Fitting a nanobody to a DUF2922 domain

An exposed strand edge poses a mixed chemical problem: its backbone needs hydrogen-bond partners, while its side chains need partners suited to their charge and shape. At this site on a DUF2922 domain-containing protein from Bacillaceae, the strand carried an arginine and lay beside a largely nonpolar surface, so a binder had to accommodate both.

Target sequence: MDQTLELRFRTDMGQTVTIRVPEPKPELTAEVIGEAMDVLMATPVFSGNAGLIQTKLDARIVSRAIETIELENE

Starting nanobody sequence: QVQLVESGGGLVQAGGSLRLSCAASGFSISGADNGWYRQAPGKQRELVAAIYRDGSLEYADFVKGRFTISRGNAKNTVYLQMNSLSVEDTAVYYCATLRFDRESGYYDAYWGQGTQVTVSS

The predicted pose of the binder on its target:
Amino acid sequence: MDQTLELRFRTDMGQTVTIRVPEPKPELTAEVIGEAMDVLMATPVFSGNAGLIQTKLDARIVSRAIETIELENE
Amino acid sequence: QVQLVESGGGLVQAGGSLRLSCAASGFSISGADNGWYRQAPGKQRELVAAIYRDGSLEYADFVKGRFTISRGNAKNTVYLQMNSLSVEDTAVYYCATLRFDRESGYYDAYWGQGTQVTVSS
């Protein structure tokens, strides 16, 4: 099962920015996630067209399961 | 699988130099924003230097011209040359990459596990 942590923010230009963290560590708590979002907000690594990250909106875990169906020729 | 692996840390005397490397695998650093961060015990992680996808550079004020960030696209590696080190530079140094994914419209953030830099007086 593939898991991705999606962190969602509002920028100073009113845009929504989603930052994905693939393969997040297991047993994440809301506290740990909030601290990670605070680091991203305090760090200007995301200067781009959408503006500067200003406000935390939410965080979500997105899980994907893959079931392979094997095909036979004939 | 995407991976960032830092190296080049260690123990160094004050006034000395170190060169940190951040090797990326599973994606190209070309077209991404790359940065070095550091975290000293009991302190919040802070930006040291960034090199953006357009080639522009950013340095924290405390760098004061002592560090240089660069990247070697052919080796898929980001570097931090650190000169004139002082005890205050002692920290775990992390590289990070922010990559825009056009298909989703989202950014992907990757962090390395860090390399320890210790500066003795």
């Amino acid at each position: 099962m593939d898991q991705t942590l999606e962190l969602r923010f509002r920028t100073d230009m009113g845009q929504t920015v989603t930052i994905r963290v693939p393969e997040p560590k297991p047993e994440l708590t809301a506290e740990v996630i909030g601290e990670a979002m605070d680091v991203l907000m305090a760090t200007p690594v995301f200067s781009g067209n959408a503006g500067l990250i200003q406000t935390k909106l939410d965080a979500r875990i997105v899980s994907r399961a893959i079931e392979t169906i094997e095909l036979e020729n004939e | 699988q995407v991976q960032l692996v830092e190296s080049g840390g260690g123990l160094v005397q004050a006034g000395g130099s170190l060169r940190l490397s951040c090797a990326a695998s599973g994606f190209s650093i070309s077209g991404a924003d790359n940065g070095w961060y550091r975290q000293a015990p009991g302190k919040q992680r802070e930006l040291v230097a960034a090199i953006y996808r357009d080639g522009s550079l950013e340095y924290a004020d405390f760098v004061k011209g002592r560090f240089t960030i660069s990247r070697g696209n052919a080796k898929n590696t980001v570097y931090l040359q650190m000169n004139s080190l002082s005890v205050e530079d002692t920290a775990v140094y992390y590289c990070a990459t922010l990559r825009f994914d056009r298909e989703s419209g989202y950014y992907d953030a990757y962090w390395g596990q860090g390399t320890q830099v210790t500066v003795s007086s």

Every structure and binding outcome described here was computed, not measured. Residues are numbered sequentially along each chain, not by an antibody scheme.

In the starting model, the binder's third complementarity-determining region (CDR3) paired with the backbone of target Thr18 and Arg20, while CDR2 and framework residues met target Thr43, Pro44 and Val45. Each candidate was made by substitution in the baseline, meaning the best binder up to that point.

1. The first candidate carried Tyr52Val/Tyr106His. In CDR2, Tyr52 had hydrogen-bonded to the backbone of target Pro44 and rested on Val45; in CDR3, Tyr106 had lain against target Thr18 and Arg20. When the pair was introduced, the predicted complex was about as tight as before, and the baseline stayed. Binder His106 kept both neighbours, whereas Val52 only grazed target Pro44, suggesting that the tyrosine's hydrogen bond was dispensable.

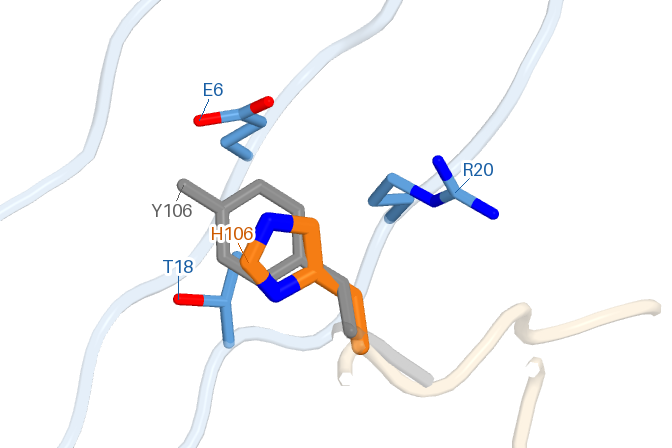
Tyr106His is shown with target Glu6, Thr18 and Arg20, with the old side chain gray, the new one orange and target residues blue. In every panel, a dashed line is a polar contact in that particular model; the discussion ignores those that don't recur across predictions.

2. Tyr52Trp/Ser104Trp replaced the tyrosine beside target Pro44 and Val45, along with a CDR3 serine that had hydrogen-bonded to target Arg20. In terms of predicted binding, the pair made the nanobody inferior to the baseline, and it was dropped. The candidate could not be placed reliably on the target. Two bulky indole rings may have crowded the interface, though neither was tested alone.

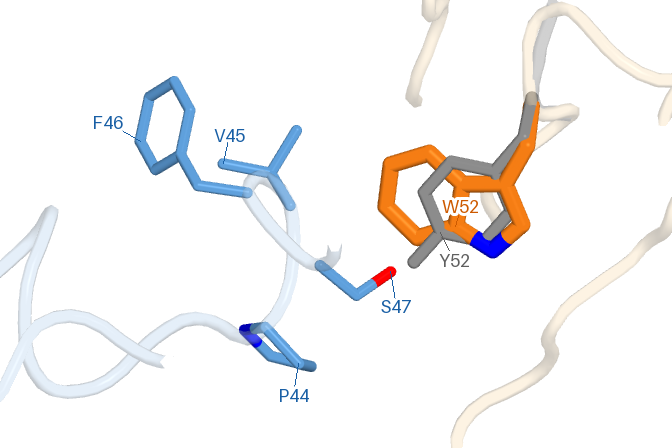
Tyr52Trp is overlaid on the earlier design's pose beside target Pro44, Val45, Phe46 and Ser47.

3. Leu98Ile/Asp108Glu altered two CDR3 residues: the leucine had touched target Phe46, and the aspartate had formed a salt bridge with target Arg20. Modelled binding under these substitutions was impaired, so the baseline stood. No dependable arrangement of the complex emerged. Both changes preserved chemical class but altered shape, moving a branch toward the backbone and lengthening an acid, and either might have disturbed the fit.

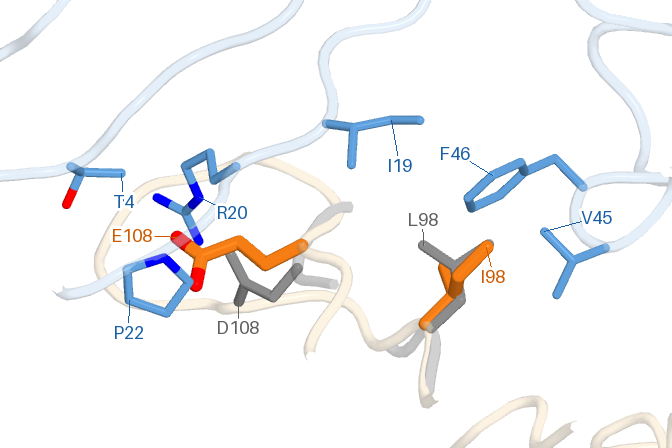
Leu98Ile/Asp108Glu is superimposed on the earlier pose near target Ile19, Arg20, Pro22 and Phe46.

4. Next came Glu58His/Tyr106Ala. Glu58 in CDR2 had leaned on target Pro44, and binder Tyr106 on target Thr18 and Arg20. The computed consequence was that binding held, and the baseline was unchanged. Both new residues kept those partners, although framework Leu47 lost touch with target Pro44. Since alanine could reach the same neighbours, the useful contact at position 106 probably lay close to the backbone.

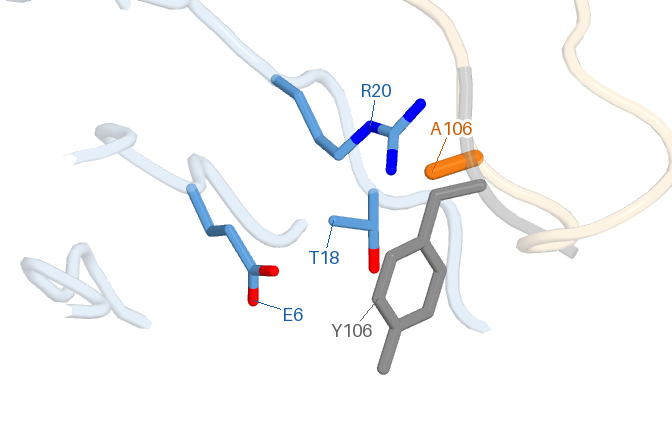
Tyr106Ala appears with target Glu6, Thr18 and Arg20.

5. Asp108Gly removed a binder side chain that had paired with the positive charge of target Arg20. With this substitution, the complex was predicted to be weaker, and the candidate was set aside. Its position on the target was uncertain. Loss of the salt bridge was a likely cause, and glycine's flexibility may also have loosened the neighbouring backbone pairing.

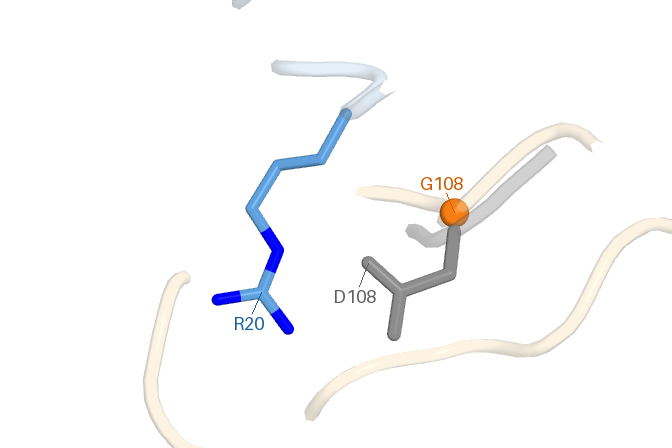
Asp108Gly is laid over the earlier pose next to target Arg20.

6. Tyr107Phe/Asp108Asn changed adjacent CDR3 residues. The tyrosine had covered target Val17 and Ile19 while its backbone bonded to those of Thr18 and Arg20; the aspartate had engaged the same arginine's charge. As a binder, this candidate was expected to be inferior to the baseline and was not kept. Its contacts could not be assigned with confidence. Asparagine resembles aspartate in size but is neutral, which pointed to lost charge, although the missing tyrosine hydroxyl could also have mattered.

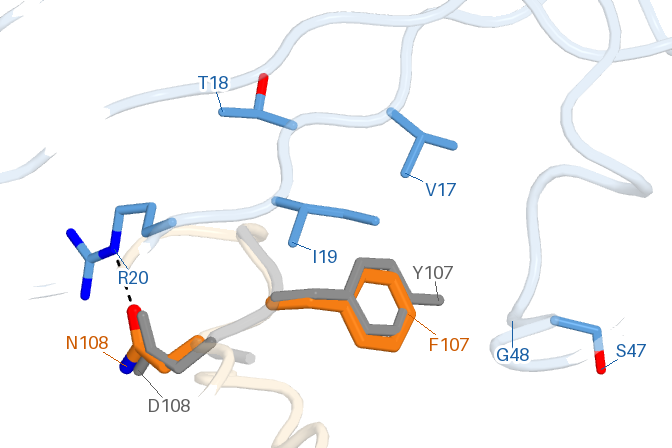
Tyr107Phe/Asp108Asn is drawn with target Val17 through Arg20, Ser47 and Gly48.

7. Tyr106Thr put a short, branched side chain where the binder's tyrosine had met target Thr18 and Arg20. Predicted binding was impaired, and tyrosine stayed. The modelling gave no trustworthy geometry to explain this. Because alanine had been tolerated in candidate 4, threonine's branching or hydroxyl seemed a likelier cause than the absence of the ring.

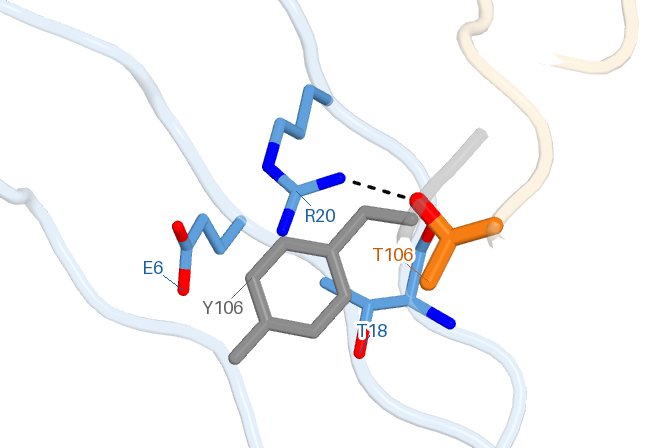
Tyr106Thr is seen beside target Glu6, Thr18 and Arg20.

8. Asp108Glu, now alone, lengthened the binder acid that had bridged to target Arg20. The modelled result was that binding worsened, so aspartate was retained. No convincing bound structure was obtained. Negative charge was apparently insufficient: one extra methylene may have misplaced the carboxylate. This substitution could also have accounted for candidate 3, leaving the effect of Leu98Ile unknown.

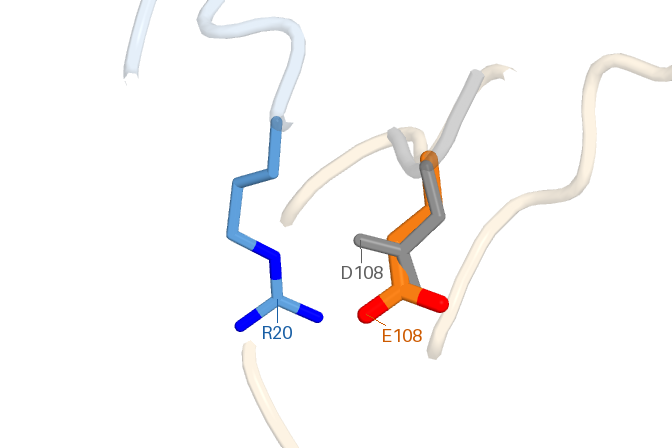
Asp108Glu is overlaid on the earlier pose with target Arg20.

9. Ser104Trp/Tyr107Glu replaced the serine bonded to target Arg20 and the tyrosine lying over target Val17 and Ile19. When both were introduced, the computed complex was weaker, and neither was carried forward. The binding mode was unresolved. A carboxylate is a poor partner for nonpolar side chains, and tryptophan cannot reproduce serine's compact hydrogen bond, so either could have been responsible.

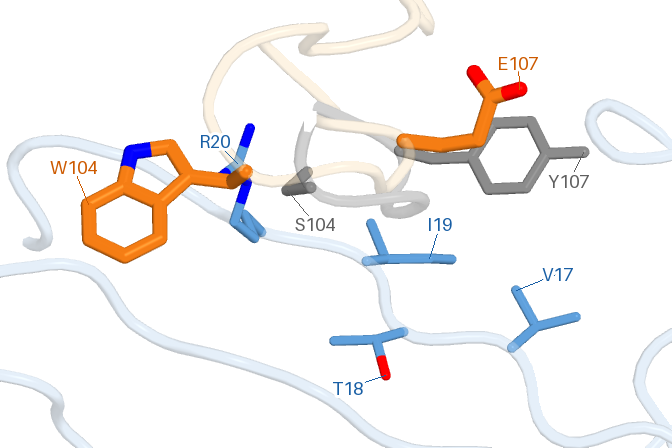
Ser104Trp/Tyr107Glu is superimposed on the earlier pose along target Val17, Thr18, Ile19 and Arg20.

10. Asp108Leu/Tyr110Thr changed the end of CDR3, where the aspartate had paired with target Arg20 and the tyrosine had rested against target Pro22. For predicted binding, the pair left the nanobody behind the baseline and was discarded. No reliable placement was found. Leucine could not supply the salt bridge, and threonine offered proline less surface than an aromatic ring, but their costs could not be separated.

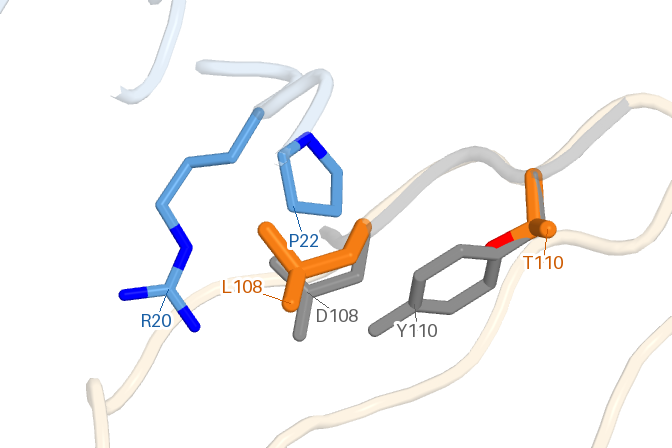
Asp108Leu/Tyr110Thr is laid over the earlier pose beside target Arg20 and Pro22.

11. Tyr52Gly removed the CDR2 side chain that had bonded to the backbone of target Pro44 and touched Val45. Predicted binding under this substitution was improved, and the candidate became the baseline. Binder Gly52 only brushed target Val45, and framework Leu47 parted from target Pro44, but Asp33 in CDR1 now reached target Phe46. Removing the ring may have let this part of the target settle differently against the nanobody. That reading fitted the neutral result with valine and the poorer one with tryptophan, although both had come with a second substitution.

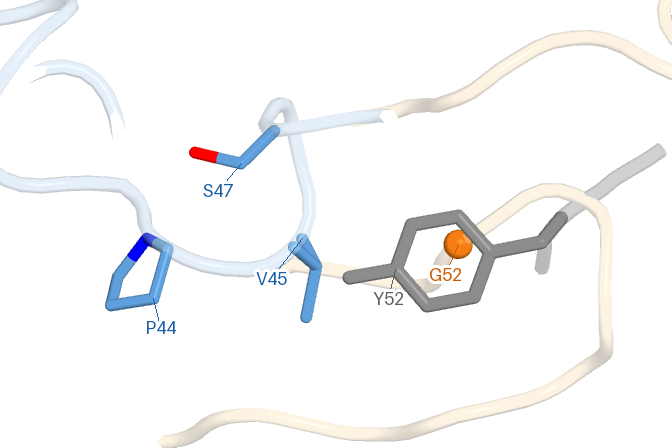
Tyr52Gly is shown near target Pro44, Val45 and Ser47.

12. Asp108Glu was tried on the new baseline, where the aspartate still formed its salt bridge with target Arg20. The predicted consequence was that binding worsened, and the substitution was rejected. Once more the complex had no well-defined geometry. The apparent need for the shorter acid had survived the change in CDR2.

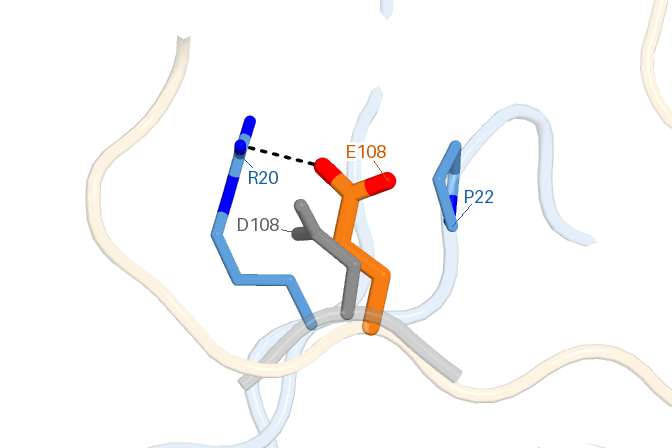
Asp108Glu appears alongside target Arg20 and Pro22.

13. Tyr106Asp placed an acid where the binder's ring had contacted target Thr18 and Arg20. When it was introduced, the modelled complex was weaker, and the baseline stood. Binder Asp106 still touched target Thr18 but no longer engaged Arg20. A nearby opposite charge thus did not guarantee a salt bridge, and the aspartate may have given up contact and hydration with little in return.

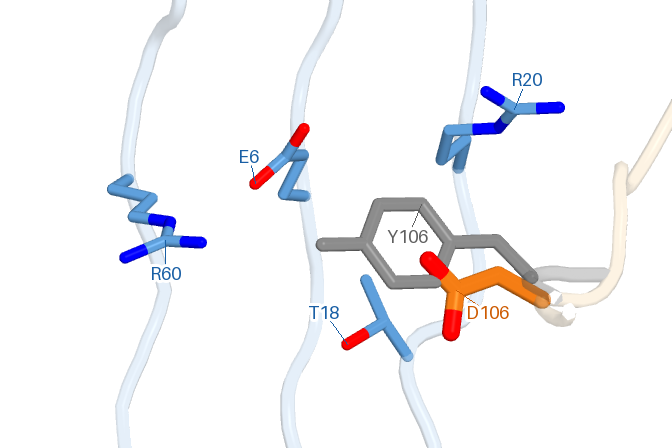
Tyr106Asp is drawn with target Glu6, Thr18, Arg20 and Arg60.

14. Leu98Phe/Ala109Leu enlarged two nonpolar CDR3 residues. In this baseline the leucine had touched target Ile19 and Phe46, while the alanine had offered only backbone hydrogen bonding to target Arg20. In terms of expected binding, the pair made the nanobody superior, and it became the baseline. Binder Phe98 met target Leu40, Thr43 and Phe46. Binder Leu109 kept the backbone pairing and nestled against target Ile19, Val21 and Leu40, while framework Gln44 gained contact with target Val39. Together, the larger side chains probably buried more of the hydrophobic surface between the target's strand and helix, though neither could be credited alone.

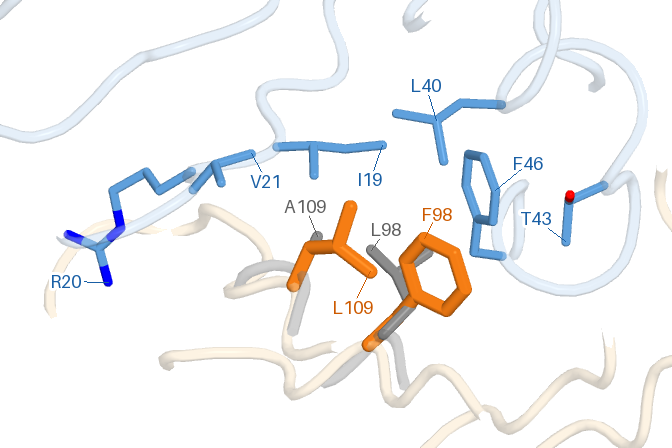
Leu98Phe/Ala109Leu is shown among target Ile19, Arg20, Val21, Leu40, Thr43 and Phe46.

15. Asp33Tyr/Tyr107Arg replaced a CDR1 residue then touching target Val45 and the backbone-paired CDR3 tyrosine that lay against target Val17, Ile19 and Phe46. Computed binding was severely impaired, and the pair was dropped. The candidate had no credible docked arrangement. As with glutamate in candidate 9, a charge at position 107 may have suited its nonpolar surroundings poorly, though added bulk at position 33 could also have contributed.

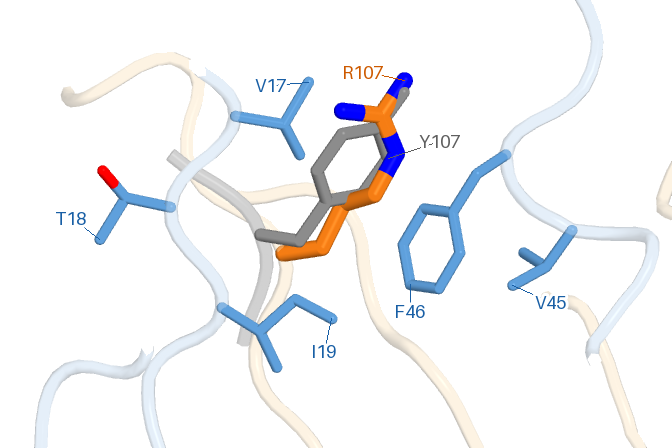
Tyr107Arg is seen with target Val17, Thr18, Ile19, Val45 and Phe46.

16. Ser104Thr/Tyr106Asp altered the serine hydrogen-bonded to target Arg20 and the tyrosine beside target Thr18 and Arg20. The modelled outcome was that binding held, which left the baseline in place. Binder Thr104 scarcely reached the arginine, but Asp106 formed a salt bridge with it, touched target Thr18 and hydrogen-bonded to that residue's backbone. These gains may have offset the lost serine bond. Aspartate behaved differently from candidate 13, perhaps because of Thr104 or the intervening CDR3 changes.

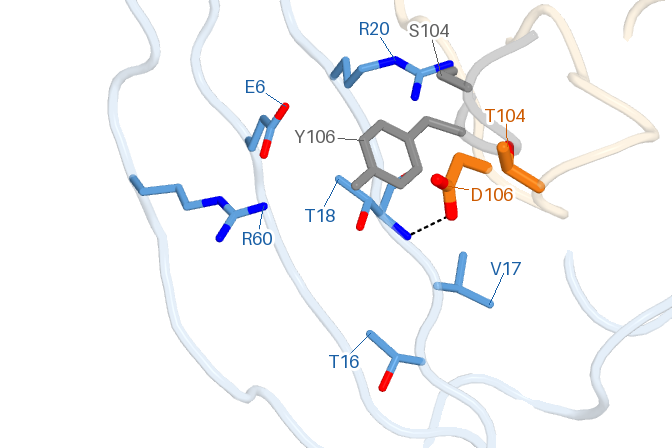
Ser104Thr/Tyr106Asp appears near target Glu6, Thr16, Val17, Thr18, Arg20 and Arg60.

17. Ser56Gly trimmed a CDR2 residue that had made no persistent contact with the target. Once it was introduced, the predicted complex was essentially no different, and serine was retained. Glycine found no lasting partner either, so this side chain probably contributed little in that baseline.

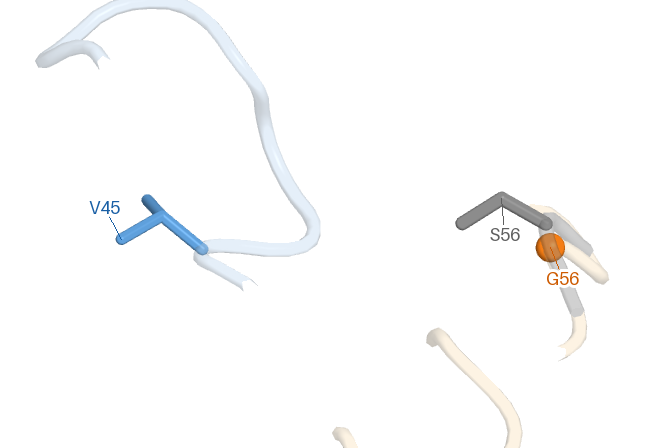
Ser56Gly is shown with target Val45.

18. Glu58His/Tyr106Ala returned on the current baseline, where the glutamate had touched target Pro44 and the tyrosine target Thr18 and Arg20. In predicted binding, the pair made the nanobody superior to the baseline, and it was adopted. Binder His58 reached target Leu52 as well as Pro44, and Ala106 kept both of the tyrosine's partners. Binder Ala50 gained target Pro44 and Phe46, while binder Gln44 exchanged a hydrogen bond to the backbone of target Glu35 for contact with Asp38. Binder Phe98 and Tyr107 lost target Phe46 and Ile19, respectively. The same pair had been neutral in candidate 4, so the substitutions adopted since then presumably allowed a better fit, with each member's share unresolved.

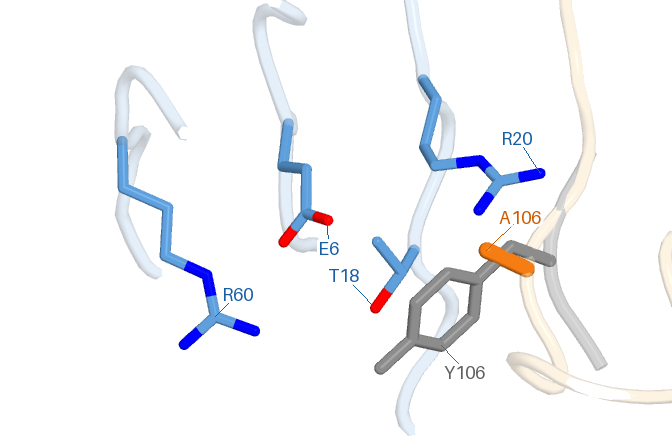
Tyr106Ala is drawn beside target Glu6, Thr18, Arg20 and Arg60.

The best design overall was candidate 18, carrying Tyr52Gly/Glu58His/Leu98Phe/Tyr106Ala/Ala109Leu. It was predicted to bind far better than the starting nanobody, with moderate confidence in the modelled interface.

Final sequence: QVQLVESGGGLVQAGGSLRLSCAASGFSISGADNGWYRQAPGKQRELVAAIGRDGSLHYADFVKGRFTISRGNAKNTVYLQMNSLSVEDTAVYYCATFRFDRESGAYDLYWGQGTQVTVSS

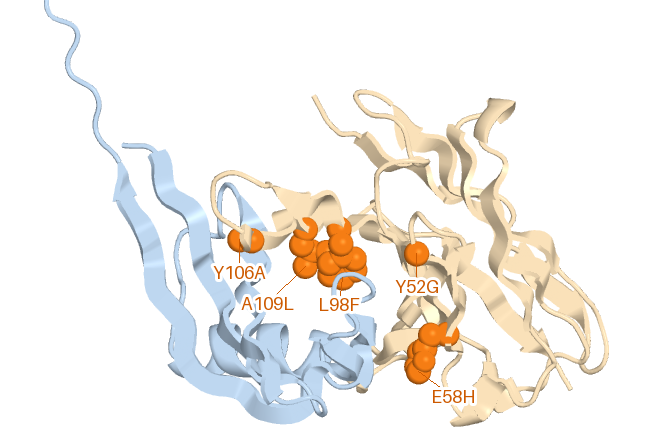
The whole final complex is shown with the target pale blue, the binder pale orange and the side chains that differ from the start as orange spheres.

The predictions favored a binder whose CDR3 backbone, at positions 107 and 109, paired with target Thr18 and Arg20, while binder Asp101, Ser104 and Asp108 surrounded the arginine's side chain. Aspartate at 108 was the clearest preference, since every candidate that replaced it fared worse, even with glutamate. Binder Tyr107 against target Val17 and Val45, and binder Tyr110 against target Pro22, also seemed worth keeping, although they were changed only in pairs.

Beyond that anchor, the models favored large nonpolar residues at binder positions 98 and 109 together, facing target Ile19 and Leu40, and glycine at binder position 52. With those in place, histidine at 58, beside target Pro44 and Leu52, helped in combination with alanine at 106. The predictions argued against threonine at 106 and gave no advantage to aspartate there. More tentatively, because the evidence came from paired substitutions, they disfavored tryptophan at 52 or 104 and either charge at 107.